# Nanobody substitutions against TrmB

The target was the sugar-specific transcriptional regulator TrmB from an unclassified Methanoregula, possibly just one domain of it.

Target sequence: MESGELTYLSDEQETYVRLLRAAVPRDSDSRALVYILYNPGSTSKEIFLGTGICFGTLSLALGRLGEQGWWDRGSS

Starting nanobody: QVQLQESGGGLVQAGGSLRLSCAASGSFNSPNLWGWYRQAPGKQRELVAVIIRFILVEADSVKGRFTISRDNAKNTVYLQMDSLRPEDTAVYYCNAPFSRYSSDKYWGQGTQVTVSS

This is the structural model for those sequences.
Amino acid sequence: MESGELTYLSDEQETYVRLLRAAVPRDSDSRALVYILYNPGSTSKEIFLGTGICFGTLSLALGRLGEQGWWDRGSS
Amino acid sequence: QVQLQESGGGLVQAGGSLRLSCAASGSFNSPNLWGWYRQAPGKQRELVAVIIRFILVEADSVKGRFTISRDNAKNTVYLQMDSLRPEDTAVYYCNAPFSRYSSDKYWGQGTQVTVSS
């Protein structure tokens, strides 16, 4: 277990990641979801900076989350 | 257009119970995720409980005492709070953190819970 602050989750947050794997099996997707849970109202940029998920991967993750009803892309 | 409305707060003595409600209106048809948050004076807002589809998760600080539930027909989420303690005193908010309705401008007024010793 090494260094990256953006990749460290608390024990509680890791529990959420594990629970979400049944519905959201991709690690990038579940980690983005947990970040948003603790930081509601976050923009895509804030999620990127807070999770360390590269922007391309995050963009796909948010797209999948939105498609499944987890994330509303902020259109009216 | 969508508004989240918290209700059910009040003054209660330690050891007592309250049930909070969070009703959504508008086109808030099918949020997969709802959360309850609380903010005590001088503290940051913290997550209390979340319902993720059919999975319930409570924060460690309230584990075993609070239960979140959902009535899809009424588009309403509830927080049952049992064994209340003075440290649970806070304004309680609901939010759907994975939609555009979870932005800061969509936080409601909240509902005050005050637990007397």
């Amino acid at each position: 277990m090494e260094s990256g602050e953006l990749t460290y989750l608390s024990d509680e947050q890791e529990t959420y990641v594990r629970l979400l794997r049944a519905a959201v099996p991709r690690d990038s997707d579940s980690r983005a979801l947990v970040y948003i849970l603790y930081n509601p109202g976050s923009t895509s940029k804030e999620i990127f900076l807070g999770t360390g998920i590269c922007f391309g991967t995050l963009s796909l993750a948010l797209g999948r989350l939105g498609e499944q009803g987890w994330w509303d892309r902020g259109s009216s | 257009q969508v508004q989240l409305q918290e209700s059910g707060g009040g003054l209660v003595q330690a050891g007592g119970s309250l049930r909070l409600s969070c009703a959504a209106s508008g086109s808030f048809n099918s949020p997969n995720l709802w959360g309850w948050y609380r903010q005590a004076p001088g503290k940051q807002r913290e997550l209390v409980a979340v319902i993720i589809r059919f999975i319930l998760v409570e924060a460690d600080s309230v584990k075993g005492r609070f239960t979140i539930s959902r009535d899809n027909a009424k588009n309403t989420v509830y927080l049952q709070m049992d064994s209340l303690r003075p440290e649970d005193t806070a304004v309680y908010y609901c939010n759907a953190p994975f939609s555009r309705y979870s932005s800061d401008k969509y936080w409601g007024q909240g509902t005050q819970v005050t637990v007397s010793s």

The site combined target helix residues, including Y16, L19, L20 and L37, with a loop around W70. Numbering is sequential along each chain, not by an antibody scheme.

All structures and binding effects here are model predictions, and experiments might disagree. Each round altered the best binder so far, called the reference, and only improvements were carried forward.

## Round 1: F98R, Y101M, S102Q

In CDR3, F98 lay against target L33, I36, W70 and W71, while Y101 and S102 had no steady partners. Upon substitution, the complex was predicted to form about as readily. The variant had no reliable pose to explain why, and the reference stayed.

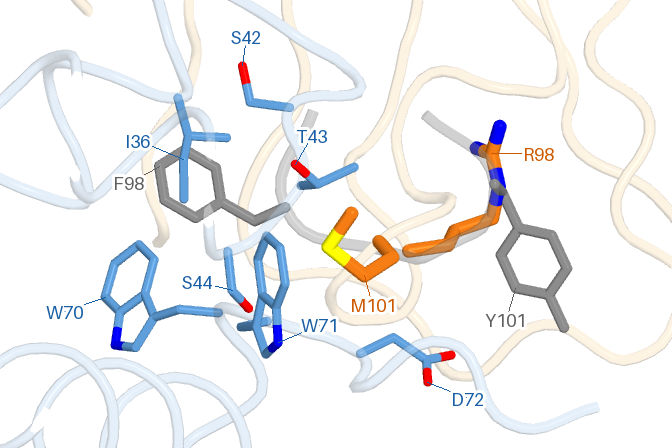
F98R and Y101M overlaid on the earlier pose near target I36, W70 and W71, with old side chains gray, new ones orange and the target blue. Dashes in these pictures mark polar contacts in a single prediction; the discussion ignores those that don't recur across predictions.

## Round 2: I52V, E58K, P97R

Binder I52 touched target L20 and W70, E58 grazed Y16, and P97 met I36 and P40. These changes greatly increased predicted affinity, giving a new reference.

The pose shifted. V52 added target L37, K58 hydrogen-bonded to Y16 through its backbone, and R97 lay against W70 and bonded to its backbone. Arginine's flat, hydrogen-donating tip plausibly suited that loop, though no substitution was isolated.

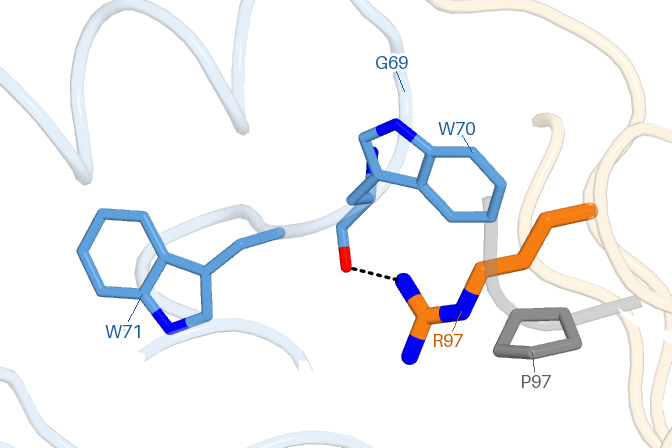
P97R near target G69, W70 and W71, with the old binder overlaid on the new pose.

## Round 3: L33R, R100L

Binder L33 rested on target L37 and W70, and R100 skimmed G66 to G69. With these substitutions, affinity was expected to fall sharply. No dependable pose emerged; a charge beside those hydrophobic residues may have been costly.

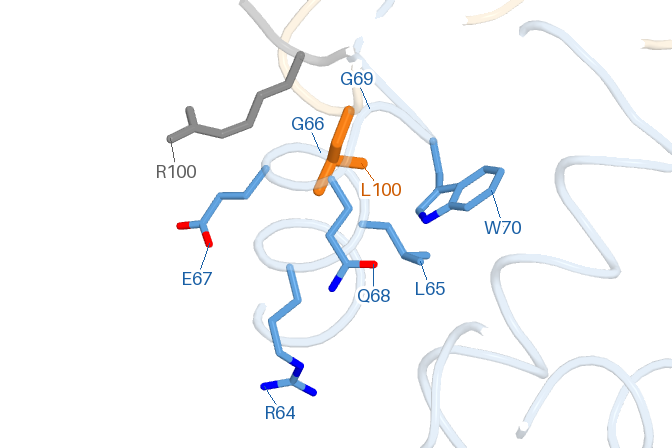
R100L overlaid on the earlier pose near target G66 to G69.

## Round 4: I55L, A59Y

In CDR2, I55 sat against target L19 and L20, and A59 brushed E12. Per the model, the pair probably lowered affinity greatly. The pose was uncertain, so the loss could reflect leucine's different branching or tyrosine's bulk.

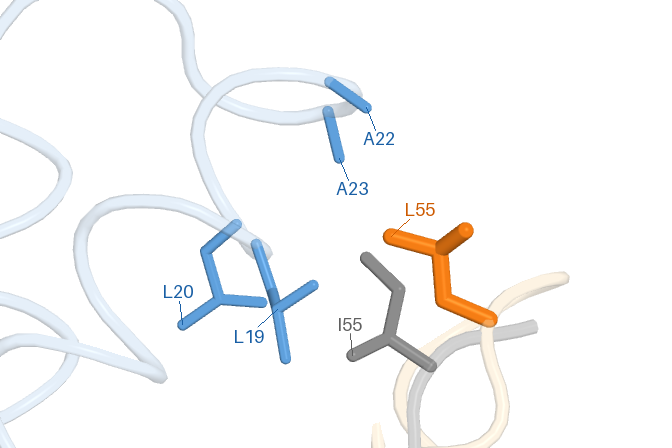
I55L beside target L19 and L20.

## Round 5: N32D, K58Y, K105A

Binder N32 touched target W70 and bonded to the Q68 backbone, K58 bonded to Y16, and K105 formed a salt bridge with D72. The altered complex was predicted to form far less readily, with no trustworthy pose. Losing a hydrogen-bond donor at 32 and the charge at 105 may have contributed.

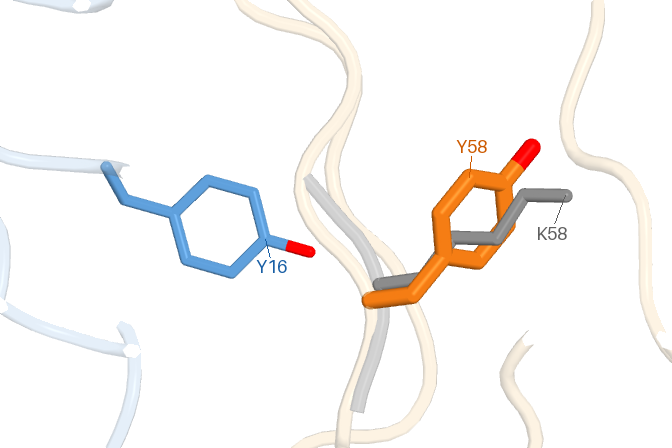
K58Y beside target Y16.

## Round 6: I55R, L56W, R100L

Binder I55 covered target L19 and L20, while L56 only grazed Y16 and R100 the G66–G69 stretch. The changes greatly decreased predicted affinity and left the pose unresolved. Arginine may have suited the leucines poorly, although R100L was also shared with round 3.

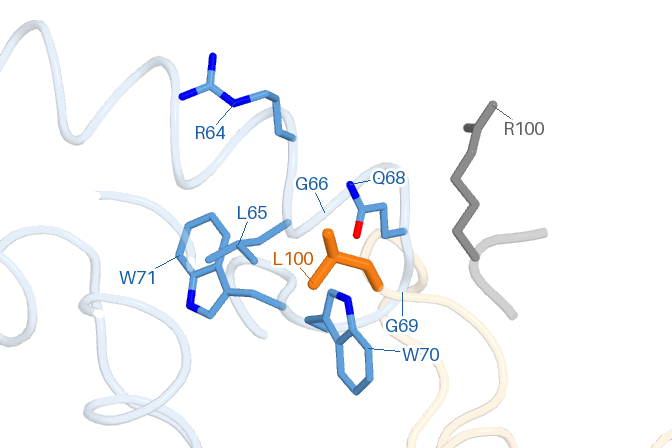
R100L overlaid on the earlier pose near target G66, Q68 and G69.

## Round 7: V52M, A59K

Binder V52 nestled among target L20, L37 and W70, and A59 lay at the edge of E12. Affinity was expected to drop steeply, and no convincing pose was found. As in round 4, enlarging residue 59 accompanied a loss, but methionine could equally have crowded position 52.

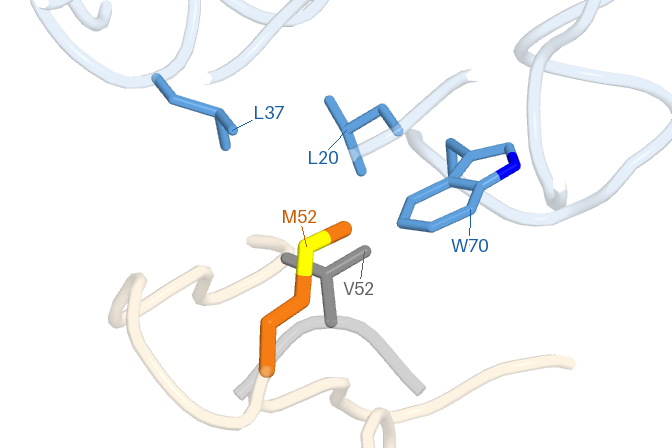
V52M among target L20, L37 and W70.

## Round 8: K58V, F98V, D104T

Binder K58 held its backbone bond to target Y16; F98, in this pose, and D104 lacked steady partners. Per the model, the trio probably boosted affinity, and it became the reference.

V58 kept the bond, which needed no lysine. V98 brushed target Q68 and G69, and T104 brushed D72. Removing an acid near D72 may have helped, but these faint contacts explained little.

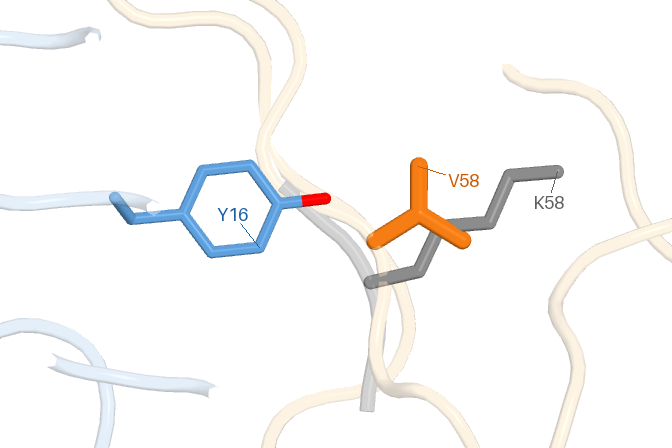
K58V beside target Y16.

## Round 9: L33I, R53M, I55K

Binder L33 contacted target L37 and W70, R53 met W70, and I55 met L19 and L20. Upon substitution, the complex was predicted to form much less readily. Without a reliable pose, charge at 55 was again only one suspect.

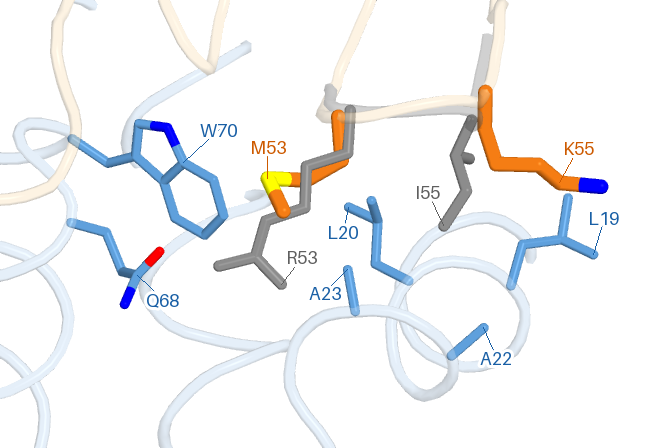
I55K and R53M overlaid on the earlier pose near target L19, L20 and W70.

## Round 10: F54G, V57M

Binder F54 leaned on target A22, and V57 on Y16 and Y38. The pair increased predicted affinity and became the reference.

G54 had no steady contact, and V52 lost target L20 and L37, but M57 reached L37 while keeping both tyrosines. Methionine's flexible length probably suited this hydrophobic patch, though glycine may also have relaxed the loop.

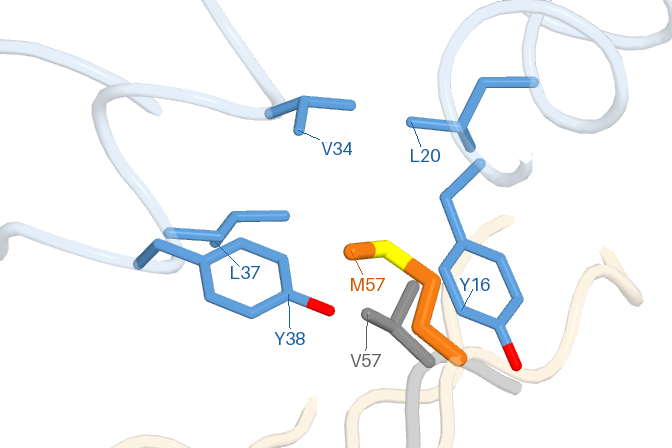
V57M among target Y16, L37 and Y38.

## Round 11: V58I, R97Y

Binder V58 bonded to target Y16, and R97 both touched and bonded to W70. With these substitutions, affinity was expected to decrease.

I58 kept its bond. Y97 still touched W70 but lost the hydrogen bond, and binder N32 lost its bond to target Q68. An aromatic contact alone apparently did not replace arginine.

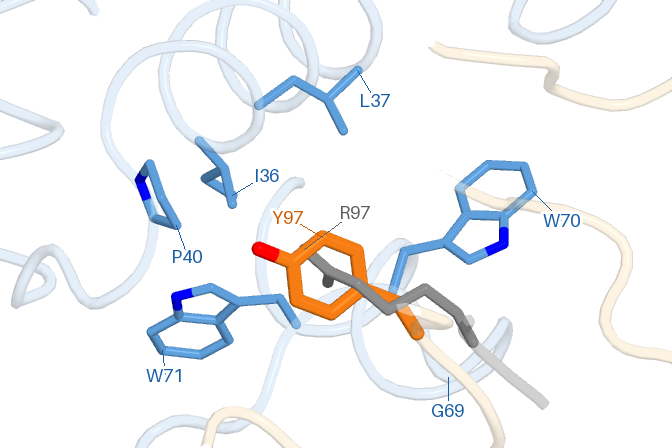
R97Y near target G69, W70 and W71.

## Round 12: V58L, R97N

The same binder residues, V58 at target Y16 and R97 at W70, were changed. Per the model, affinity probably fell greatly.

The pose shifted: L58 retained its bond, but N97 met target W71 instead, and framework Y37 and L47 stopped packing against target L37. Asparagine was perhaps too short to do arginine's job.

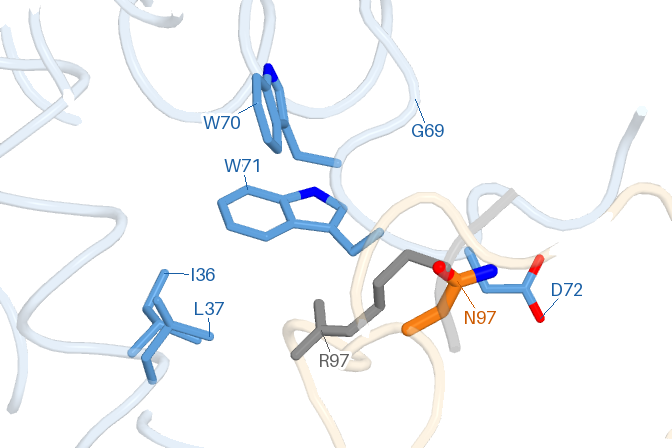
R97N near target W70 and W71.

## Round 13: L33R, Y101Q, S103A

Binder L33 bridged target L37 and W70, Y101 grazed G69, and S103 had no steady partner. The altered complex was predicted to form less readily.

R33 kept target L37 and bonded to the S76 backbone but left W70, as did the hydrogen bond from binder N32. Q101 had no steady contact, and A103 brushed target D72. As round 3 hinted, position 33 seemed to prefer hydrophobic packing.

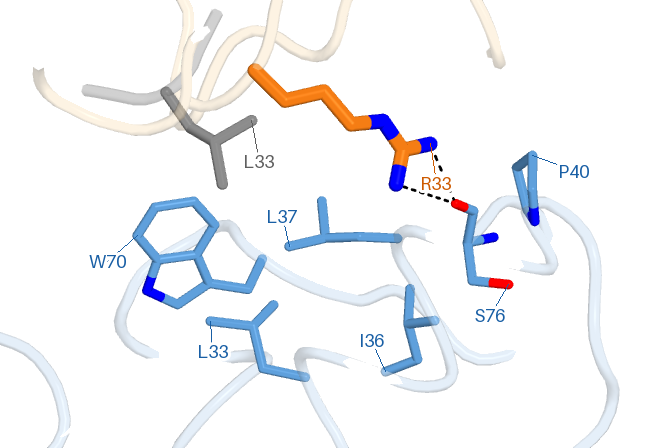
L33R near target L37, W70 and S76.

## Round 14: N32W, S102K, S103T

Binder N32 hydrogen-bonded to target Q68 and W70, S102 skimmed D72, and S103 had no steady contact. The changes sharply decreased predicted affinity.

In a shifted pose, W32 spread over target L20, V24, L33 and W70, while K102 and T103 grazed Q68. Binder R53 lost its bonds to target A23 and Q68. The large ring probably displaced a polar network worth more than the added packing.

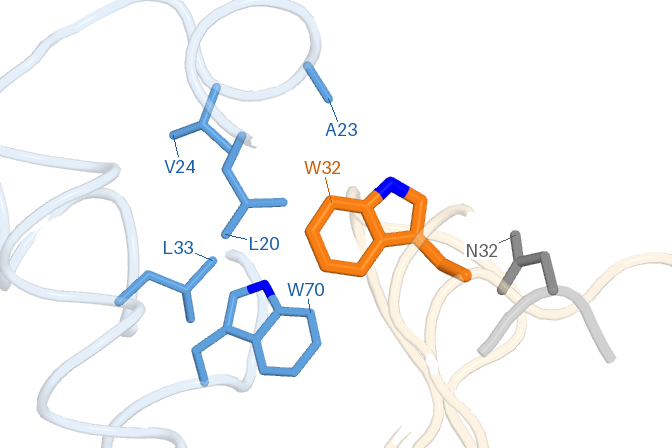
N32W among target L20, V24, L33 and W70, with the old binder overlaid on the new pose.

## Round 15: I55D, T104V

Binder I55 covered target L19 and L20, and T104 by now hydrogen-bonded to S75. Affinity was expected to fall steeply.

D55 retained only L20, and V104, lacking a hydroxyl, lost its contact. Both an acid against leucine and the missing bond were plausible costs.

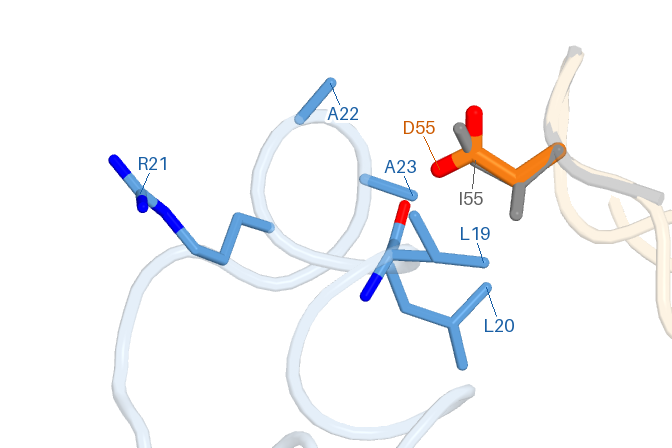
I55D beside target L19 and L20.

## Round 16: N32D, L56P, V58Y

Binder N32 bonded to target Q68 and W70, L56 grazed Y16, and V58 bonded to Y16. Per the model, the substitutions probably lowered affinity.

P56 and Y58 preserved their contacts, but D32 touched W70 without either bond, and binder I55 lost target L19. Aspartate cannot donate to a backbone carbonyl, which may also bear on round 5.

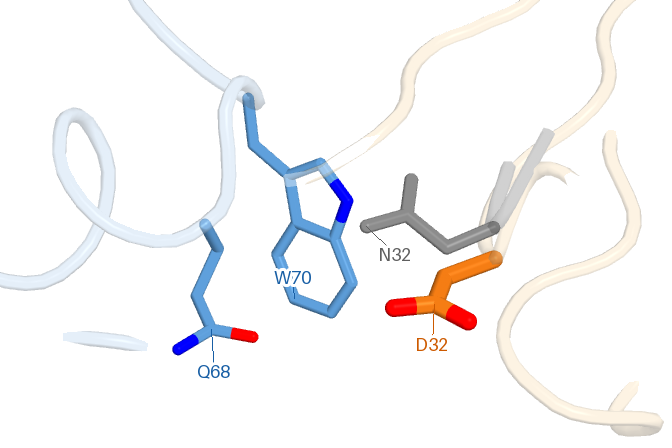
N32D beside target Q68 and W70.

## Round 17: L56V, V98P, S103Y

Binder L56 brushed target Y16, V98 brushed Q68 and G69, and S103 had no steady partner. Upon substitution, the complex was predicted to form less readily.

V56 and P98 kept those faint contacts, and Y103 grazed target D72. However, binder N32 and R97 lost their bonds to the target backbone, perhaps because proline constrained CDR3 next to R97.

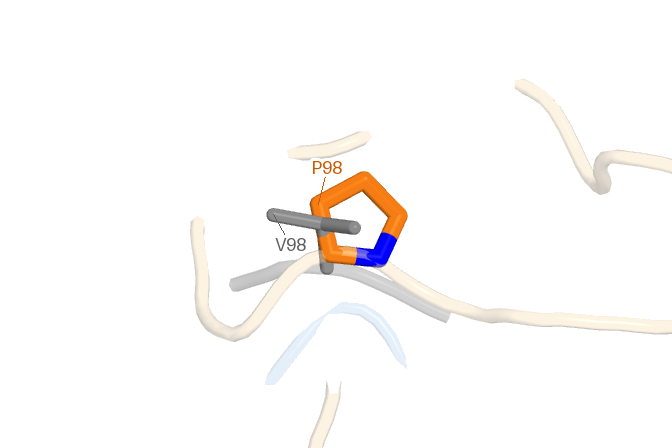
V98P, with no target residue close enough to be drawn.

## Round 18: L33N, L56F, S103L

Binder L33 rested on target L37 and W70, L56 skimmed Y16, and S103 lacked steady contact. The changes greatly decreased predicted affinity.

N33 kept only W70, F56 lost contact, and L103 met target D72. Neighbouring binder N32 lost its hold on target Q68 and W70, suggesting that leucine at 33 helped position it.

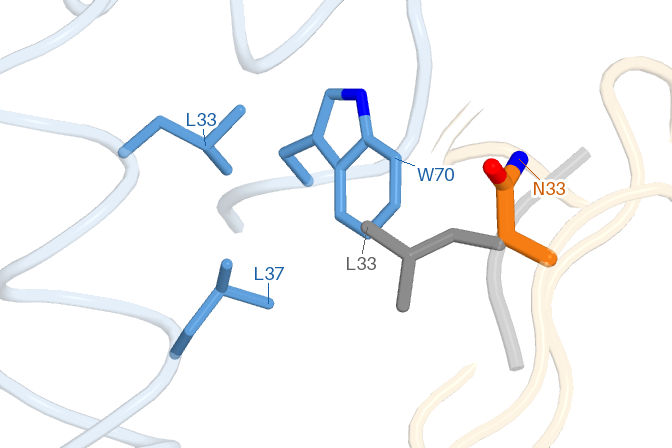
L33N near target L33, L37 and W70.

## The resulting design

The round 10 design was best overall and was predicted to bind far better than the start, with a confidently modelled interface. It carried I52V, F54G, V57M, E58V, P97R, F98V and D104T.

Final sequence: QVQLQESGGGLVQAGGSLRLSCAASGSFNSPNLWGWYRQAPGKQRELVAVIVRGILMVADSVKGRFTISRDNAKNTVYLQMDSLRPEDTAVYYCNARVSRYSSTKYWGQGTQVTVSS

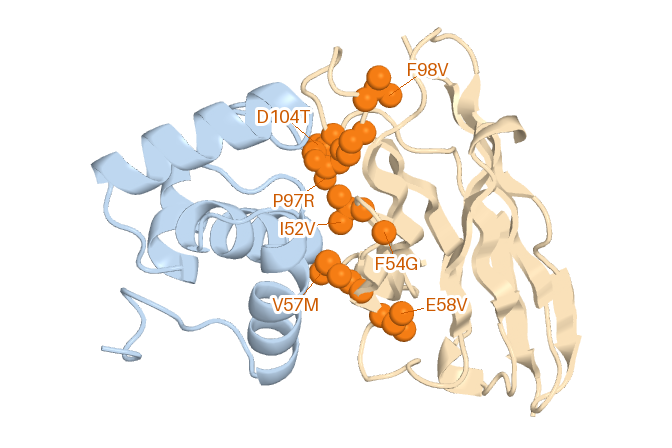
The final complex, with the target pale blue, the binder pale orange and side chains differing from the start as orange spheres.

## What the predictions favor

The predictions favored hydrophobic side chains over the target's helices: binder I55 on L19 and L20, M57 on Y16, L37 and Y38, and binder L33 between L37 and W70. Framework Y37, L47 and W107 extended this cover across target L37, Y38 and P40.

Around target W70, they favored a compact V52 and hydrogen-bond donors: binder N32 to Q68 and W70, R53 to A23 and Q68, and R97 to the W70 backbone. Binder T104 added a bond to target S75. Position 58 bonded to target Y16 through its backbone with many side chains, with valine in the best design.

They disfavored charged or polar residues at binder positions 33 and 55, acid or bulk at 32, replacing R97, and enlarging 52 or 59. Even variants containing the conservative I55L or L33I fared poorly. Because every round combined substitutions, these preferences remain inferences.